The binder covers a patch of an Imm40 family immunity protein from Acinetobacter, where several strands are bordered by loops and helical turns. It is a 65-residue minibinder that lays two helices across this mix of hydrophobic and charged groups.

Target sequence: MEINSTYSEFIKDKGVSLSLINPGSNEFALYFDDAMSALELLKIEKAIILGGDVLVDKNDELMYTYQQWGGEYAYLNWYFECNNNDLTQCYLESYNWTKEKLNEIKRIIDQFKAISLIVFVVKSS

Starting binder: NLLEEFYRFARIRIEARKSGGATEEEVREFIYNMIRRYAHEYLSEEELEILRELVDEAIEEIMNQ

This is the structural model for those sequences.
Amino acid sequence: MEINSTYSEFIKDKGVSLSLINPGSNEFALYFDDAMSALELLKIEKAIILGGDVLVDKNDELMYTYQQWGGEYAYLNWYFECNNNDLTQCYLESYNWTKEKLNEIKRIIDQFKAISLIVFVVKSS
Amino acid sequence: NLLEEFYRFARIRIEARKSGGATEEEVREFIYNMIRRYAHEYLSEEELEILRELVDEAIEEIMNQ
């Protein structure tokens, strides 16, 4: 068992605040390996992940993939809609969908040899 | 298409901010600024008008749940 970290504590500790590029944002971007850890915290907390974004770090400047590489890379962002009217099951569906998307993103980002960051958009409980 | 991607980008944040207790005015201000900052370069004026209408509808829909 790892450190007793909530998702909120983890992203504040490990993440890069997005408030400078998105004024008013309370979001944090996580380097990919940290994002994989945060995903497991979200599962433990039974959080519903609504979607997320992919950014790249180039010379200490964070840019969304579509800004860096062109609009066709907007598809790397992902979105989740629960197919189950029983909301108590939506967190697991969102976890599985998100894990699948992160695996796909990793393969693409590795081909570009990019340093990638992930933003999760999470529904508050 | 990019219009749909920016719409979904906005929609999930409307939902997240409502669930976190944001008011409609706080949500509207954040979302409109986000669209202005990121969507303007990629969408035509016609597409931006459509995006604004879709976002307005989503804000009204989600914030009145």

All structures and binding outcomes here are computed predictions, with no affinity measurements behind them.

## Trial 1: A16Q

A16, in the binder's first helix, grazes the target's L50, V121, V122 and S124. Predicted affinity following A16Q decreases sharply relative to the starting design. No reliable pose emerges, possibly because glutamine is too long and polar for this close approach. The starting design remains the current lead.

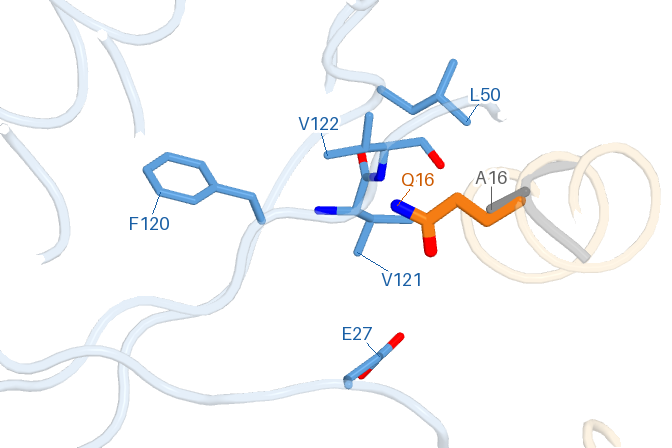
A16Q, overlaid on the earlier pose near target L50, V121 and V122, with the old side chain gray, the new one orange and target residues blue. Only one of the repeated predictions is pictured each time, with dashes for its possible hydrogen bonds; the description keeps to bonds found in a majority of the models.

## Trial 2: Y42F

Y42, in the binder's second helix, rests against the target's Y66 and hydrogen-bonds to its backbone. The Y42F variant is predicted to bind better and becomes the current lead. F42 gives up the hydrogen bond but packs against both Y66 and G71, while binder R8 gains a salt bridge to target E81. Removing the hydroxyl may let the ring settle more snugly.

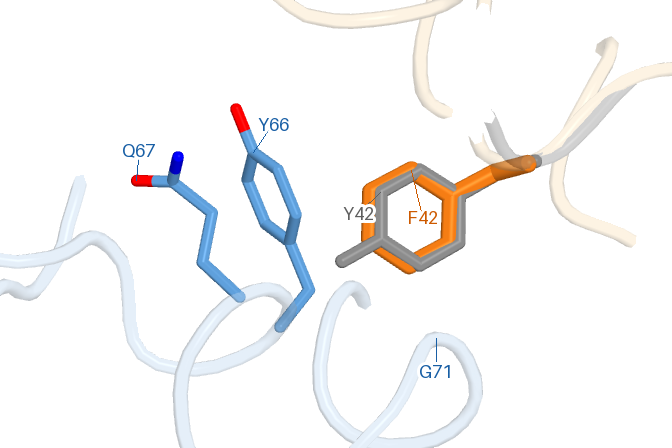
Y42F beside target Y66, Q67 and G71.

## Trial 3: R13Y

In the first helix, R13 forms salt bridges with the target's E27 and D53 and leans on V121. In the R13Y variant, modelled recognition of the target is far poorer than in the current lead. The pose becomes uncertain, plausibly because tyrosine leaves the acidic pair without a positive partner.

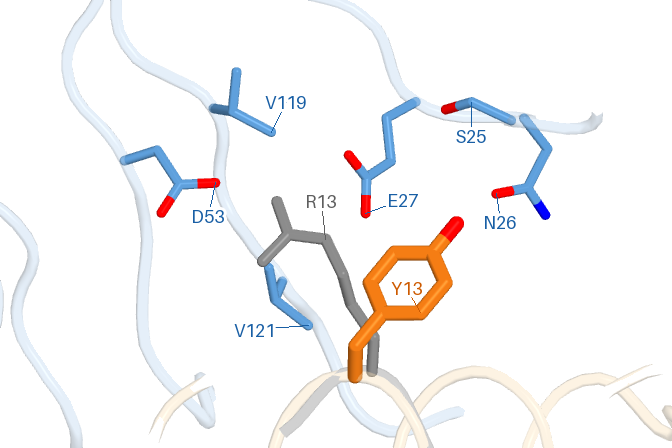
R13Y, overlaid on the earlier pose near target E27, D53 and V121.

## Trial 4: R37T

R37 reaches from the second helix to hydrogen-bond with the backbone of target I21. Modeling suggests that, upon R37T, the binder loses affinity. T37 only brushes I21 and P23, and is probably too short to make that bond.

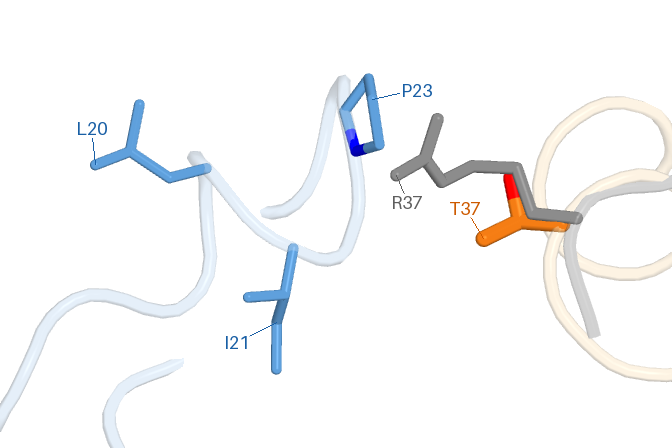
R37T near target L20, I21 and P23.

## Trial 5: S19D

S19, at the end of the first helix, contacts the target's K123 and S124 and hydrogen-bonds to the S124 backbone. Computed affinity increases following S19D, which joins Y42F in the current lead. D19 keeps the backbone bond and the K123 contact, and adds a hydrogen bond to the S124 side chain. Its negative charge may also suit the nearby lysine, although no salt bridge appears.

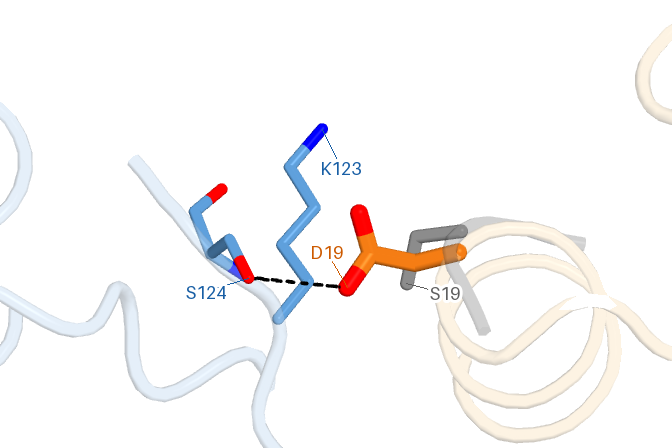
S19D beside target K123 and S124.

## Trial 6: Y38A

Y38, in the second helix, packs against the target's N22, Y64 and Q67, and hydrogen-bonds to N22 and the I21 backbone. The Y38A variant is expected to bind worse than the current lead. A38 merely skims Y66, and neighboring binder R37 loses its bond to I21. A methyl group apparently cannot replace the tyrosine's packing and polar contacts.

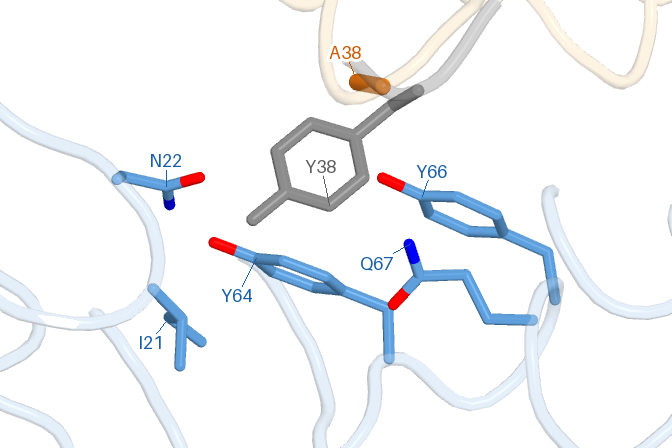
Y38A near target I21, N22, Y64, Y66 and Q67.

## Trial 7: R13V

This mutation puts valine in place of the arginine that pairs with target E27 and D53 and touches V121. Predicted recognition is much poorer in the R13V variant, and no dependable pose is found. Since a large aromatic and a small aliphatic residue fare alike, the missing charge is the likeliest cause.

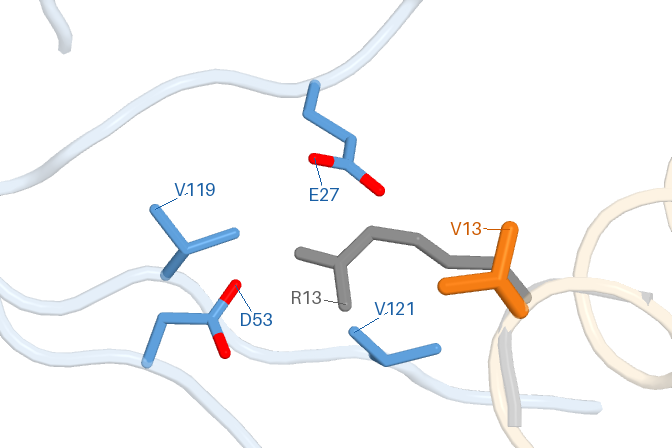
R13V, overlaid on the earlier pose near target E27, D53, V119 and V121.

## Trial 8: F6H

F6, early in the first helix, lies against target Y66. Modeling suggests a large loss of affinity upon F6H. H6 finds no stable contact, and binder L2 and E5 shift from target G71 and A74 to Y75. The smaller, more polar ring seems unable to hold this end of the helix in place.

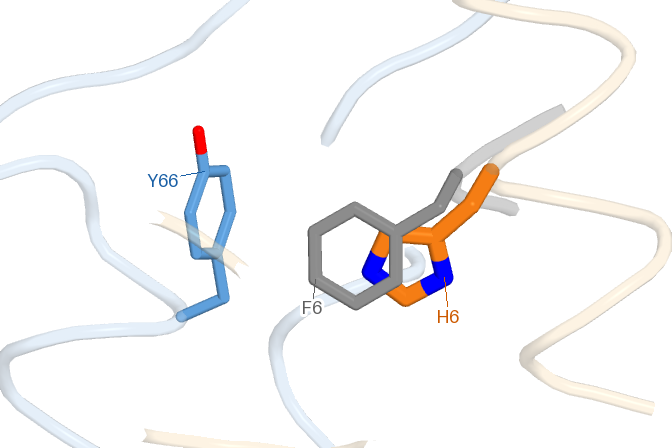
F6H near target Y66.

## Trial 9: E5R

E5, in the first helix, touches the target's A74 and hydrogen-bonds to Y79 through both backbone and side chain. Predicted affinity is maintained following E5R, so the current lead stands. R5 packs against Y75 and Y79 and bonds to the N77 backbone. These contacts may simply offset those lost, suggesting that the site tolerates either charge.

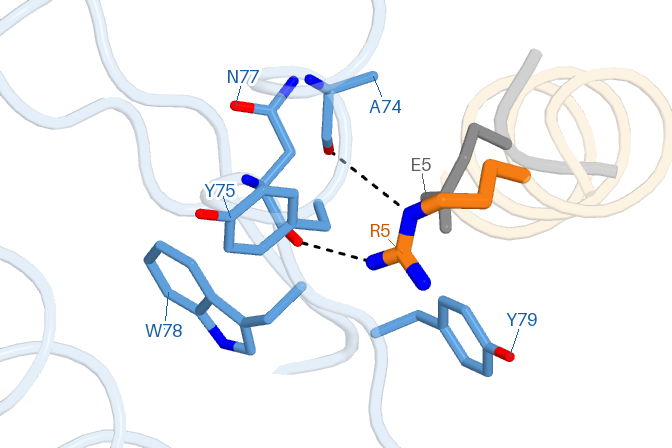
E5R among target A74, Y75, N77 and Y79.

## Trial 10: Y38N

Asparagine replaces the tyrosine that contacts target I21, N22, Y64 and Q67. The Y38N variant is predicted to bind about as well as the current lead, and is not carried forward. N38 hydrogen-bonds to N22 and Q67 and still touches Y64. Unlike alanine, it can engage the target's amides, which probably makes up for the missing ring.

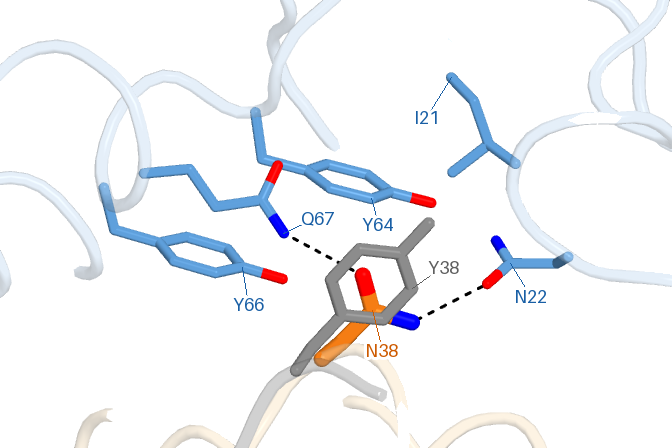
Y38N near target N22, Y64 and Q67.

## Trial 11: R17A

R17, in the first helix, hydrogen-bonds to the backbone of target G24. In the R17A variant, computed recognition is far poorer. A17 makes no lasting contact, and binder D19 trades its bond to the S124 backbone for a salt bridge with K123. The arginine may be an important tether to the G24 loop.

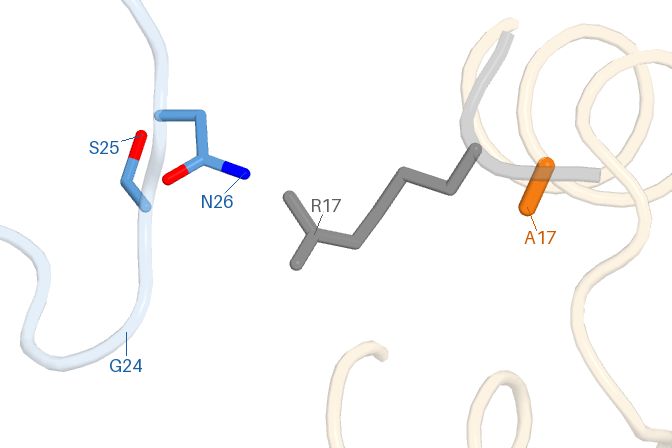
R17A near target G24, S25 and N26.

## Trial 12: E5H

The current lead still has E5 against target A74 and bonded to Y79. Modeling suggests that, upon E5H, the binder gains affinity, and the mutation joins Y42F and S19D in the current lead. H5 retains the A74 contact and a hydrogen bond to Y79, and adds packing against N77. Elsewhere, binder E15 loses its salt bridge to K123, and Y38 its bond to I21. The ring's fit is a likelier explanation than removal of the negative charge, since arginine brings no predicted gain.

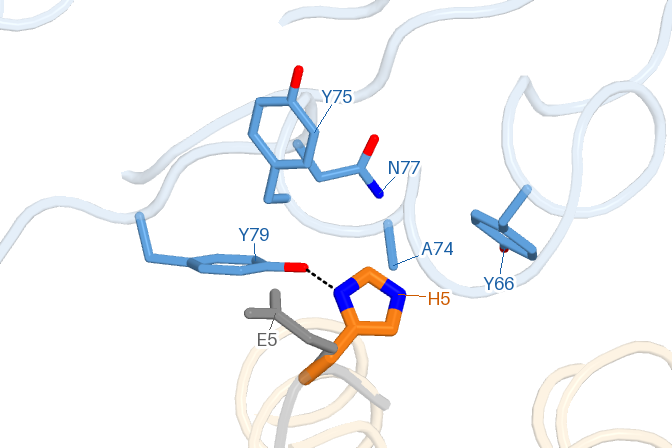
E5H among target A74, N77 and Y79.

## Trial 13: F42Q

F42 sits against the target's Y66 and G71. Predicted affinity decreases steeply following F42Q. Q42 hardly reaches either residue, and binder H5 loses its hydrogen bond to Y79. A flexible amide is probably a poor substitute for a flat, hydrophobic ring here.

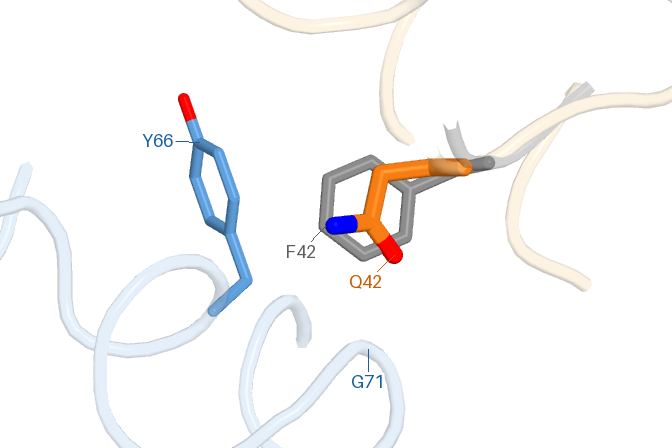
F42Q beside target Y66 and G71.

## Trial 14: M34E

M34, in the second helix, packs against target N22. The M34E variant is expected to bind much worse than the current lead. E34 keeps only a faint contact with N22, while the binder's N-terminus moves toward target Y75 and H5 loses its contacts with N77 and Y79. Partly burying a charge may be costly enough to disturb the pose.

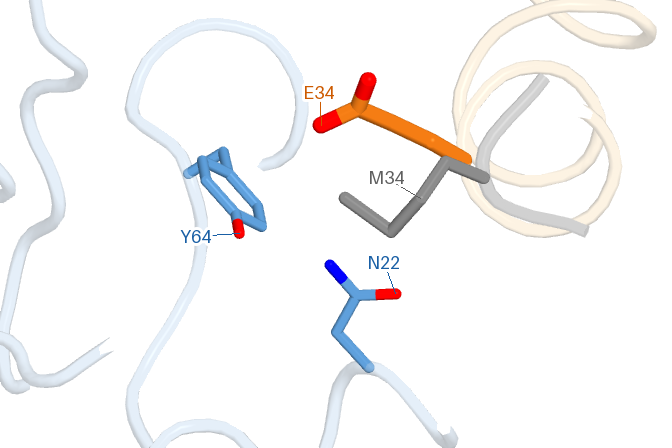
M34E near target N22 and Y64.

## Trial 15: R37M

Methionine replaces the arginine that bonds to the backbone of target I21. Modelled recognition is poorer in the R37M variant. M37 only grazes I21 and N22, and binder M34 loses its packing against N22. Taken with R37T, this suggests that the position needs both reach and a hydrogen-bond donor.

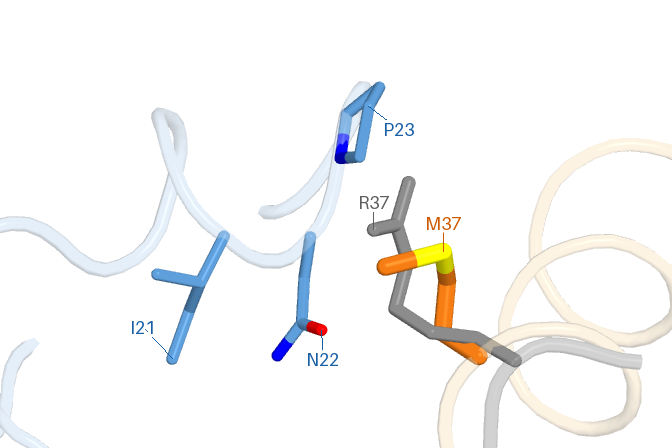
R37M near target I21, N22 and P23.

## Trial 16: R8K

In the current lead, R8 of the first helix lies against target Y79. Modeling suggests that the binder retains its affinity upon R8K, and the current lead is unchanged. K8 packs against the same ring, presumably because lysine offers a similar aliphatic stem and charge.

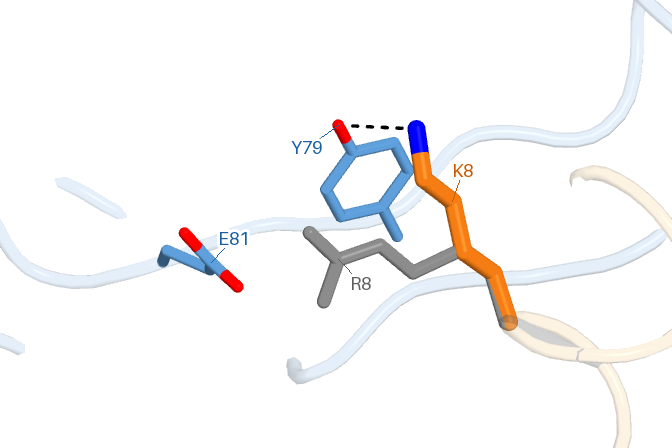
R8K near target Y79 and E81.

## Trial 17: N1S

N1, in the loop at the binder's N-terminus, has no consistent contact with the target. Computed affinity is maintained following N1S, which is not adopted. S1 also stays clear of the target, so the swap probably has little to act on.

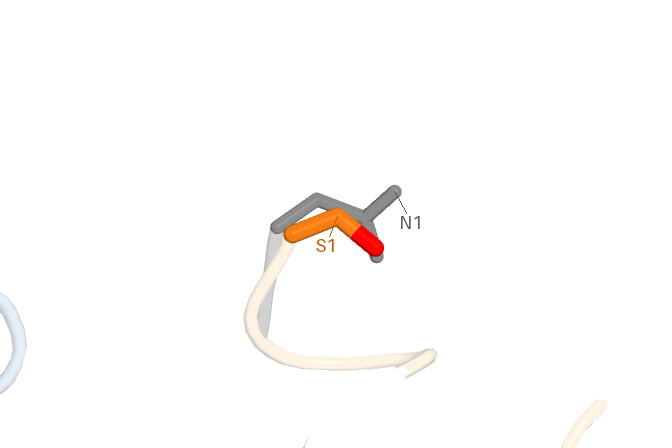
N1S, with no target residue close enough to be drawn.

## Trial 18: F6M

Methionine replaces the phenylalanine that rests on target Y66. The F6M variant is predicted to bind far worse than the current lead. M6 leaves Y66 and only brushes A74, while binder L2 and H5 slide toward Y75, echoing F6H. Hydrophobicity alone seems insufficient, and the size and shape of the phenyl ring likely matter.

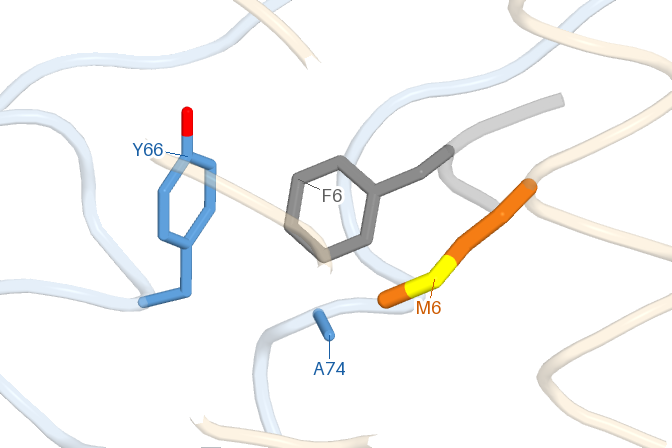
F6M near target Y66 and A74.

## What the target wants

The best design carries Y42F, S19D and E5H. It is predicted to bind far better than the starting design, with a confidently modelled interface.

Final binder: NLLEHFYRFARIRIEARKDGGATEEEVREFIYNMIRRYAHEFLSEEELEILRELVDEAIEEIMNQ

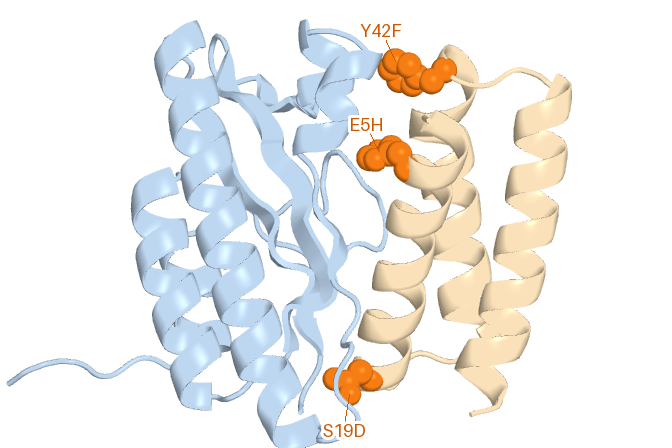
The final complex, with the target pale blue, the binder pale orange and the side chains that differ from the start as orange spheres.

The predictions favor phenylalanine at binder positions 6 and 42, both against target Y66. They also favor arginine at 13 for the acidic pair E27 and D53, and at 17 and 37 for the backbone of target G24 and I21. Binder F9, I12 and F30 supply further packing, though no trial tests them.

At the edges, the models prefer histidine at binder position 5, beside target A74, N77 and Y79, and aspartate at 19, beside K123 and S124. Position 38 accepts tyrosine or asparagine, both of which hydrogen-bond to target N22. Lysine at 8 and serine at 1 are tolerated.

The predictions argue against enlarging binder A16 to glutamine, putting an acid in place of M34, or trimming Y38 to alanine. They likewise disfavor uncharged replacements for R13, R17 and R37, and giving up either phenyl ring against the target's Y66.